# Mutating an antibody Fv against ribosomal RNA large subunit methyltransferase H

The target is ribosomal RNA large subunit methyltransferase H from unclassified Gemmatimonadota.

Target sequence: MRYHVVALGGKRSRMKSAALRAACDEYLTRIRHYAKIEEQEGTVTRIPEKSRVIALTARGEGWSSLQLAELVGRWEMEGRDVTFVIGDAEGLPADVLDRAERRWSLGPLTLPHEIARVVLYEQLYRAHTIRRGEKYHRG

Starting Fv, numbered sequentially along each chain: VH: QVQLQESGPGLVKPSQTLSLTCSFSGFSLIRYSNLVGWIRQPSGKGLEWLAHIDSEDDKKYNPSLKSRLTISKDTSKNQVSLKITSVTAADTAVYFCARLIRLGMIFDSWGQGTLVTVSS VL: DIQMTQSTSSLSASVGDRVTITCRASQSVIIDLNWYQQKPGKAVKLLIYWISNLHSGVPSRFSGSGSGTDYTLTISSLQQEDFATYFCQQSIGLPLTFGQGTKLEIK

Predicted complex (target, then binder):
């Protein structure tokens, strides 16, 4: 099982903050101890055809960190690649929403896409530490 | 406005093939988010998922019956068909078709069901 | 395969009662737990999806809760039209599986 993170919107989806880029890179490095993960910026054509699509949207399901950890365990058992799709300022295209098997909200607050990526990577790392009983998660 | 209706033979003899058709309206199998599935209920018993099919002709079958099941669709006619080969009395049940929503894999709309009796 | 167990096959209650129906999964279904209602001779109806979300048109007296392997459907004040059979269902994995059903009968 491999993660794909696809940020839609071309140049608008590029990370411009060096501090936030460094934070993402730190969590990506930690995730890579547990799983393969690729980050891409582009269009819907970057989404692998047979992957499980999870659309990141404020109107999605609210998951606890424990629920995400259980989902990760299920995804690893099934072996399908998992693609997280992050929309641009205009949101997610209708064809992405139609294709999504889940819509996931990272919380009730509105987040800029750069912050949303940091949160996504931190939560993926946290989920993998929970599955392995590591002391990062305290709940 | 979503409606599904099953049609079937009512009575089928043992060893024959049971053929069912689901006709539906208010949605289409053009969209990836829509699937159609078949569920059965033997008299006085629970519900058993049999199969489902999506817009890309991806088919999933209950492993316990997989060798006897064939699901197919006609997208232009808004129809989904199920065949069960080599039927026995254990296949006597009410058969339902239902829309399965990919977002969460939820059966959000069901047909009324059609009784199929397997008897000599 | 994930087995869904509704240990109570039949439950008697009166109009106005608070009723709780339980469902247990053989392993965690995380958030993918749904509830359905079936009346004799009628189509099955979705009541609740993802543990606690009411489907459109479902009265607010219905609620769902639970986590891990243990889930409940609650009817806060039973109405005459609520006498039916209730099924839980998991959609976390294939085969999709249902509980055996709990028949709610008039006392």
């Amino acid at each position: 099982m491999r993660y794909h993170v696809v940020a839609l919107g071309g140049k608008r989806s590029r990370m411009k903050s060096a501090a936030l880029r460094a934070a993402c890179d730190e969590y990506l490095t930690r995730i890579r101890h547990y799983a393969k993960i690729e980050e891409q910026e582009g269009t819907v054509t970057r989404i692998p055809e047979k992957s499980r699509v999870i659309a990141l949207t404020a109107r999605g399901e609210g998951w606890s960190s424990l629920q995400l950890a259980e989902l990760v365990g299920r995804w690893e058992m099934e072996g399908r690649d998992v693609t997280f799709v992050i929309g641009d300022a205009e949101g997610l295209p209708a064809d992405v929403l139609d294709r999504a098997e889940r819509r996931w909200s990272l919380g009730p607050l509105t987040l800029p896409h750069e912050i949303a990526r940091v949160v996504l990577y931190e939560q993926l790392y946290r989920a993998h530490t929970i599955r392995r009983g590591e002391k990062y998660h305290r709940g | 406005q979503v409606q599904l209706q099953e049609s079937g033979p009512g009575l089928v003899k043992p060893s024959q093939t049971l053929s069912l058709t689901c006709s539906f309206s208010g949605f289409s199998l053009i969209r990836y988010s829509n699937l159609v599935g078949w569920i059965r209920q033997p008299s006085g018993k629970g519900l058993e998922w049999l199969a489902h099919i999506d817009s890309e002709d991806d088919k999933k079958y209950n492993p316990s019956l997989k060798s006897r099941l064939t699901i197919s669709k006609d997208t232009s006619k808004n129809q989904v068909s199920l065949k069960i080969t080599s039927v026995t009395a254990a296949d006597t049940a009410v058969y339902f078709c239902a829309r399965l929503i990919r977002l969460g894999m939820i059966f959000d709309s069901w047909g009324q069901g059609t009784l199929v009796t397997v008897s000599s | 395969d994930i087995q869904m167990t509704q240990s109570t096959s039949s439950l008697s209650a009166s109009v106005g009662d608070r009723v709780t129906i339980t469902c247990r999964a053989s392993q965690s279904v995380i958030i993918d737990l749904n509830w359905y209602q079936q009346k004799p001779g009628k189509a099955v109806k979705l009541l609740i999806y993802w543990i606690s979300n009411l489907h459109s048109g479902v009265p607010s007296r219905f609620s769902g809760s639970g986590s891990g392997t243990d889930y409940t459907l609650t009817i806060s004040s039973l109405q005459q039209e609520d006498f039916a059979t209730y099924f839980c269902q998991q959609s976390i994995g294939l085969p999709l599986t249902f509980g055996q059903g709990t028949k709610l009968e008039i006392k």

Every structure and outcome here is a computed prediction, not a measurement.

1. Heavy-chain R102, in CDR-H3, rests against target E101. Is predicted binding preserved, improved, or reduced following heavy-chain R102→K? Reduced, so the starting design remains the current lead. The mutant cannot be placed on the target with confidence. Since lysine keeps the positive charge, the site probably depends on arginine's reach or its broad, flat guanidinium group.

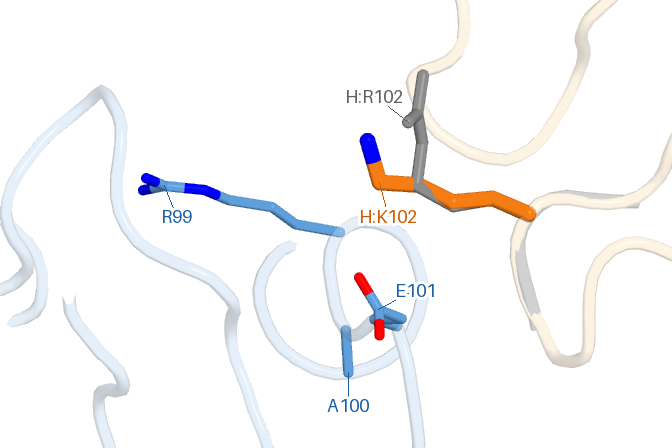
Heavy-chain R102→K beside target R99, A100 and E101, with the old side chain in gray, the new one in orange and target residues in blue. The close-ups each come from a single predicted structure, whose polar contacts are dashed; the discussion ignores those that don't recur across predictions.

2. Light-chain I31, in CDR-L1, lies against target W63 and Q67. Would light-chain I31→H make this Fv worse at binding the target or better? Better, by prediction, and this mutant becomes the current lead. Histidine trades those contacts for a hydrogen bond to target E61, which light-chain W50 no longer touches. Heavy-chain E56 gains contact with target K50, while heavy-chain Y32 and S33 each lose a hydrogen bond to target D98, the tyrosine leaning on it instead. A polar partner for the acidic E61 may explain the gain, though the other shifts could contribute.

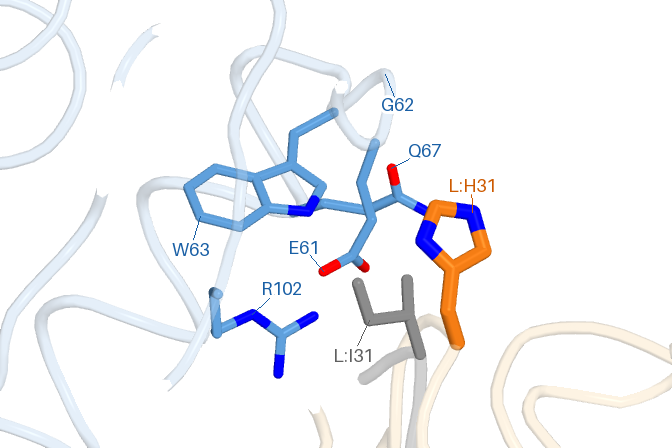
Light-chain I31→H among target E61, W63, Q67 and R102.

3. Heavy-chain Y32, in CDR-H1, sits against D98 and R99 on a target helix. Does heavy-chain Y32→R reduce affinity for the target? No, predicted affinity increases, and the mutation is carried forward. Arginine keeps both contacts and adds a salt bridge to E49 in a target loop. That bridge seems to outweigh several costs: the arginine lies near the positive target R99, heavy-chain E56 now lies near the negative target E49, and heavy-chain E56 and D58 lose touch with target K50.

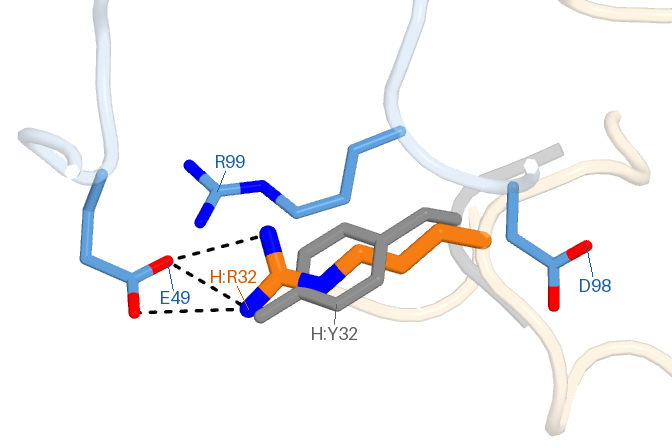
Heavy-chain Y32→R with target E49, D98 and R99.

4. Light-chain H31 hydrogen-bonds to target E61, while light-chain N53, in CDR-L2, has no consistent partner on the target. Is the mutant with light-chain H31→I and N53→K a stronger binder than the current lead? Yes, it is predicted to be stronger, and both mutations are kept. K53 forms a salt bridge with target E61, and the restored I31 lies against target W63. Light-chain W50 regains its contact with E61, light-chain D32 is no longer close to that like charge, and heavy-chain R31 settles against target D98. Lysine plausibly takes over from histidine as a partner for E61, but the paired change lets neither mutation claim the gain alone.

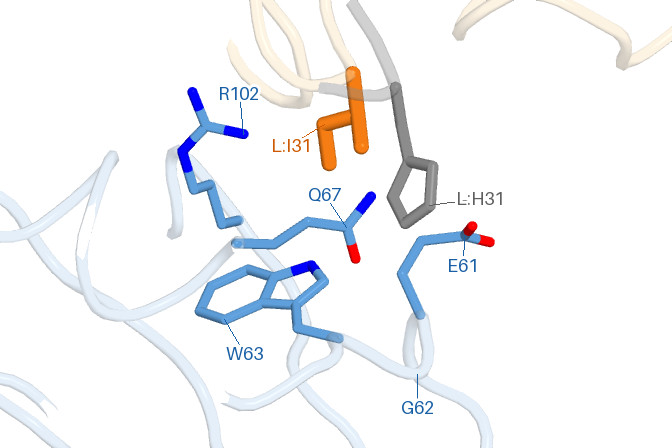
Light-chain H31→I among target E61, W63, Q67 and R102.

5. Light-chain I92, in CDR-L3, leans on R74 in a target helix. Does light-chain I92→E strengthen the Fv's hold on the target? No, computed binding gets far weaker, and the current lead stands. No reliable bound arrangement emerges. Glutamate beside arginine looks attractive on paper, but an arginine also has a hydrocarbon stem. Isoleucine may suit that nonpolar surface, whereas a carboxylate could have to shed water without reaching the positive tip.

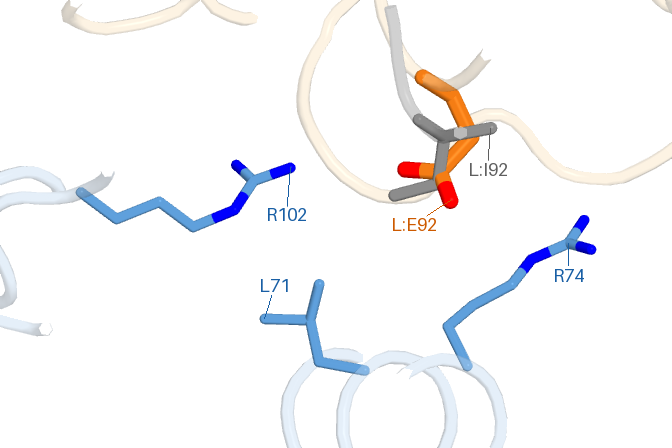
Light-chain I92→E near target L71, R74 and R102.

6. Heavy-chain R32 forms a salt bridge with target E49 and touches target D98 and R99. Would the Fv bind better or worse after heavy-chain R32→S? Far worse, according to the prediction, so arginine stays. The modelled complex is too uncertain to reveal new contacts. Serine is short and neutral, so it probably provides neither the salt bridge nor the surface contact that both arginine and tyrosine offer here.

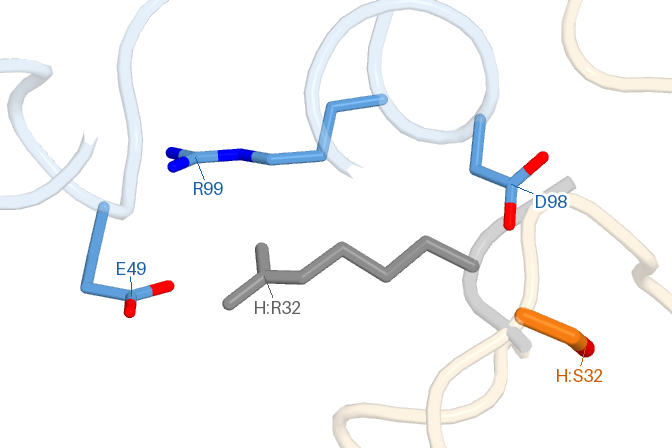
Heavy-chain R32→S laid onto the current lead's pose, with target E49, D98 and R99.

7. Next to heavy-chain R32 and its contacts with target E49, D98 and R99, heavy-chain S33 touches D98 and shares a backbone-to-backbone hydrogen bond with it. Is binding preserved, improved, or reduced following heavy-chain R32→N and S33→Y? Greatly reduced in the prediction, and neither mutation is kept. The Fv finds no convincing position on the target. Asparagine, like serine, lacks arginine's length and charge, which could be enough to explain the drop. Whether the bulky tyrosine also hurts cannot be told from this pair.

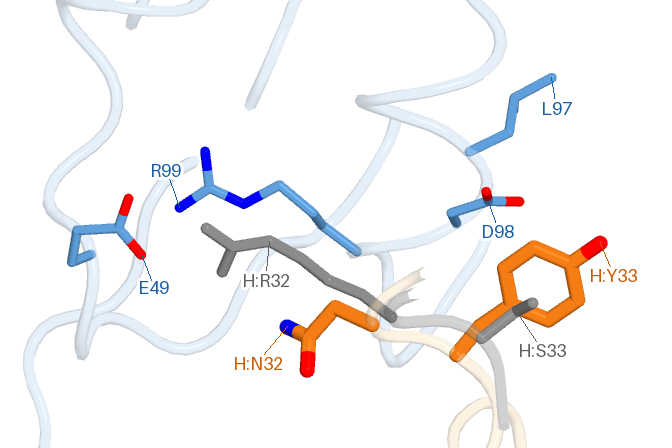
Heavy-chain R32→N and S33→Y laid onto the current lead's pose, with target E49, L97, D98 and R99.

8. Heavy-chain S33 meets target D98 through close contact and a main-chain hydrogen bond. Would heavy-chain S33→K make this Fv worse at binding or better? Neither: predicted binding is about the same, and the current lead keeps its serine. Lysine makes the same contacts and forms no salt bridge with the aspartate. A bond between backbones needs no particular side chain, which probably explains the tolerance.

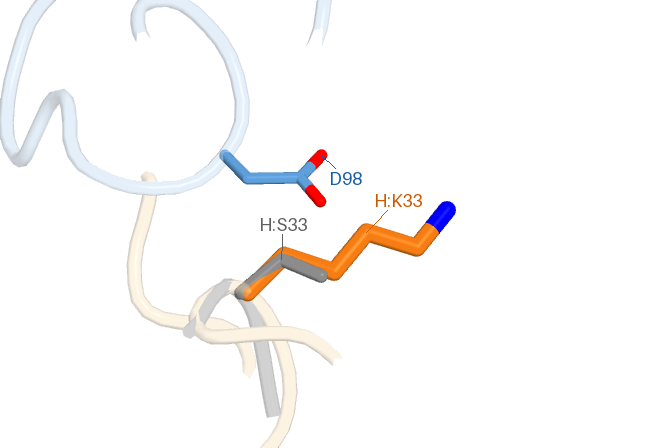
Heavy-chain S33→K beside target D98.

9. Heavy-chain R31 lies against target D98 and forms a salt bridge with it, while heavy-chain R32 pairs with target E49 and touches D98 and R99. Does combining heavy-chain R31→N and R32→Y reduce affinity? Yes, expected affinity falls sharply, and both arginines stay. There is no trustworthy model of how this mutant sits. Mutant 3 already favors arginine over tyrosine at position 32, and removing both positive charges presumably leaves two target carboxylates unpaired. Each mutation's share of the loss is unknown.

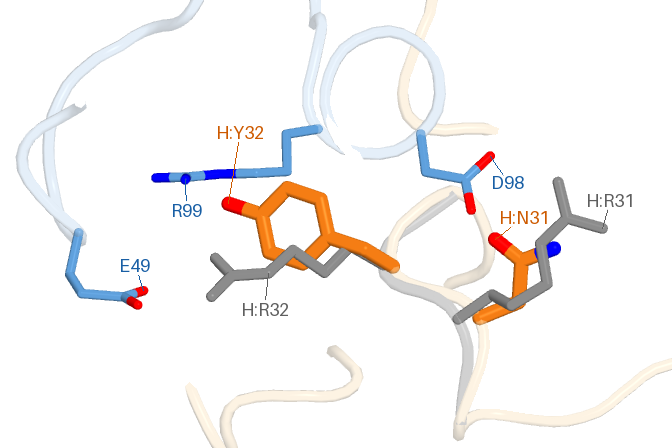
Heavy-chain R31→N and R32→Y laid onto the current lead's pose, with target E49, D98 and R99.

10. In the current lead, heavy-chain S33 contacts target D98, and heavy-chain R102 lies along target R99, A100 and E101. Is the mutant with heavy-chain S33→R and R102→Y a stronger binder? No, it is predicted to be far weaker and is set aside. Its placement on the target is uncertain. Position 33 tolerates lysine while position 102 does not, so suspicion falls on the loss of heavy-chain R102, whose fit a rigid aromatic ring may not reproduce. Neither of these mutations is tested alone, however.

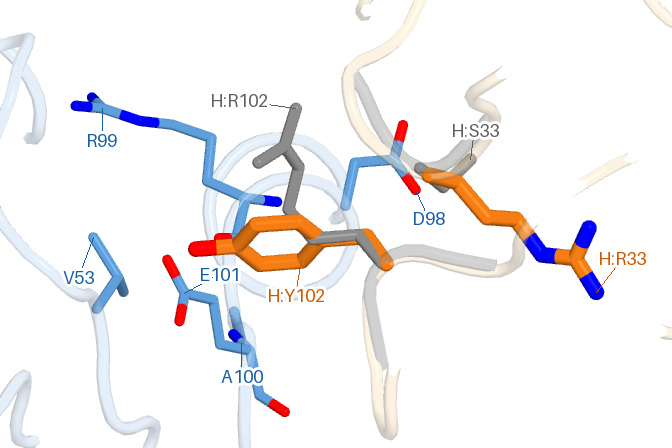
Heavy-chain S33→R and R102→Y laid onto the current lead's pose, with target D98, R99, A100 and E101.

11. Heavy-chain G104, in CDR-H3, hydrogen-bonds through its backbone to the backbone of target E101. Does heavy-chain G104→I strengthen the hold on the target? No, modelled binding gets much weaker, so glycine stays. The prediction settles on no clear complex. Glycine allows close approach and backbone angles that other residues find difficult, so a branched isoleucine may crowd the target or bend the loop out of bonding position.

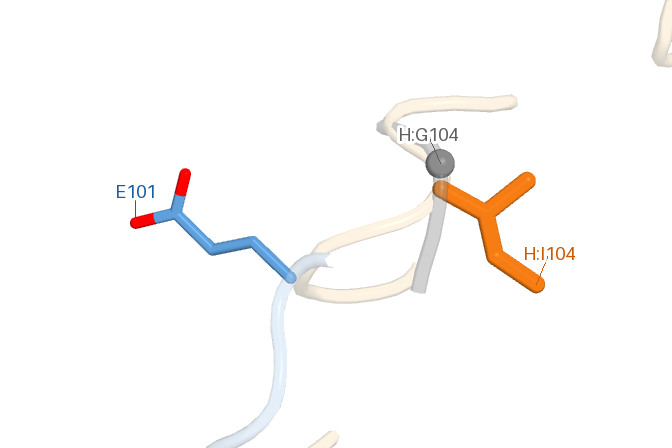
Heavy-chain G104→I laid onto the current lead's pose, with target E101.

12. Light-chain I31 rests on target W63. Would the Fv bind better or worse after light-chain I31→W? Neither, as binding is expected to be similar, and the current lead is unchanged. Tryptophan keeps the contact with target W63 and also reaches target Q67. The position seems to have room for a large ring, but the extra contact brings no clear benefit.

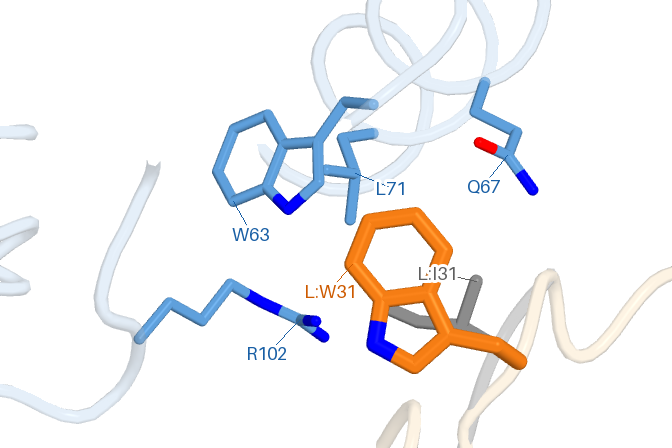
Light-chain I31→W among target W63, Q67, L71 and R102.

13. Heavy-chain R31 forms a salt bridge with target D98, and light-chain Q27, in CDR-L1, hydrogen-bonds to target R74. Is predicted binding preserved, improved, or reduced following heavy-chain R31→H and light-chain Q27→Y? Greatly reduced, and both mutations are dropped. Neither new residue keeps a steady contact with the target, and heavy-chain R32 loses its contact with target D98. Losing polar links on both chains is the likely cause, though this mutant alone cannot separate their effects.

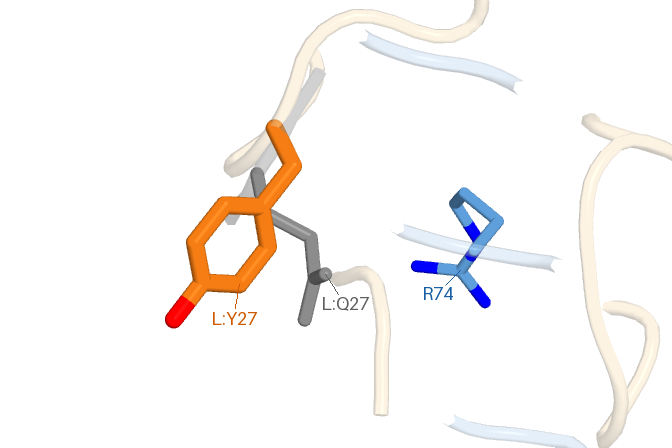
Light-chain Q27→Y beside target R74.

14. Heavy-chain R31 both touches target D98 and pairs with its charge. Would heavy-chain R31→H on its own make the Fv worse at binding or better? Worse, by prediction, so the current lead stands. Histidine again has no lasting contact with the target, probably because it is shorter than arginine and mostly uncharged at neutral pH. The loss is smaller than in mutant 13, which suggests that light-chain Q27→Y adds harm there.

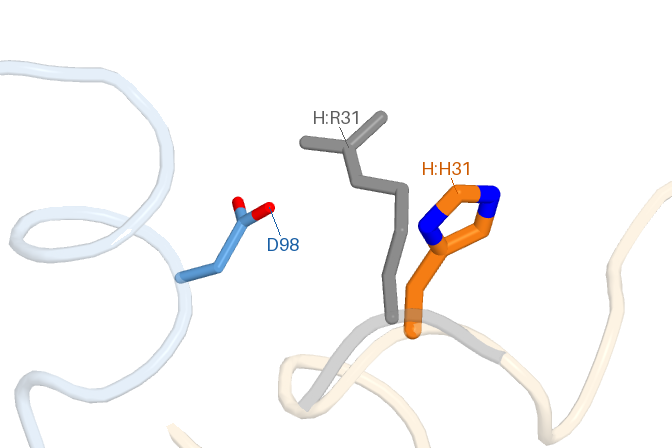
Heavy-chain R31→H beside target D98.

The best design overall is mutant 4, which has a confidently modelled interface and is predicted to bind far better than the start. It differs from the start by heavy-chain Y32→R and light-chain N53→K, since light-chain position 31 returns to isoleucine.

Final Fv: VH: QVQLQESGPGLVKPSQTLSLTCSFSGFSLIRRSNLVGWIRQPSGKGLEWLAHIDSEDDKKYNPSLKSRLTISKDTSKNQVSLKITSVTAADTAVYFCARLIRLGMIFDSWGQGTLVTVSS VL: DIQMTQSTSSLSASVGDRVTITCRASQSVIIDLNWYQQKPGKAVKLLIYWISKLHSGVPSRFSGSGSGTDYTLTISSLQQEDFATYFCQQSIGLPLTFGQGTKLEIK

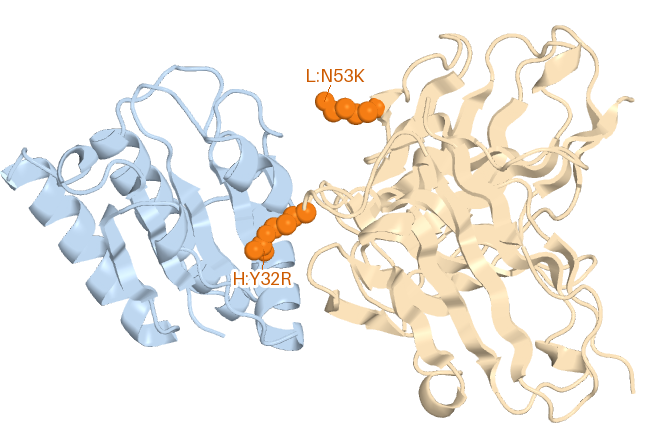
The whole final complex, with the target in pale blue, the Fv in pale orange and the side chains that differ from the start as orange spheres.

What does this target want from a binder? The predictions favor long, positive side chains that reach its acidic residues: heavy-chain R31 for target D98, heavy-chain R32 for target E49 and, though never tested alone, light-chain K53 for target E61. In CDR-H3, they favor arginine over lysine at heavy-chain 102, along target R99 to E101, and glycine at heavy-chain 104, where the backbones meet. Around target R74, they favor nonpolar light-chain I92 and probably the hydrogen-bonding light-chain Q27.

Other modelled contacts go untested by mutation. Heavy-chain L103 lies on target R102 and R103, and light-chain D32 pairs with target R102. Light-chain S28 and I30 meet the target helix around E70, and light-chain W50 touches target E61.

There is some freedom at heavy-chain 33, which accepts lysine, and at light-chain 31, which accepts isoleucine, histidine or tryptophan. The predictions disfavor shortening or neutralizing the interface arginines, adding bulk at heavy-chain G104, and replacing light-chain I92 with an acid merely because a target arginine is nearby.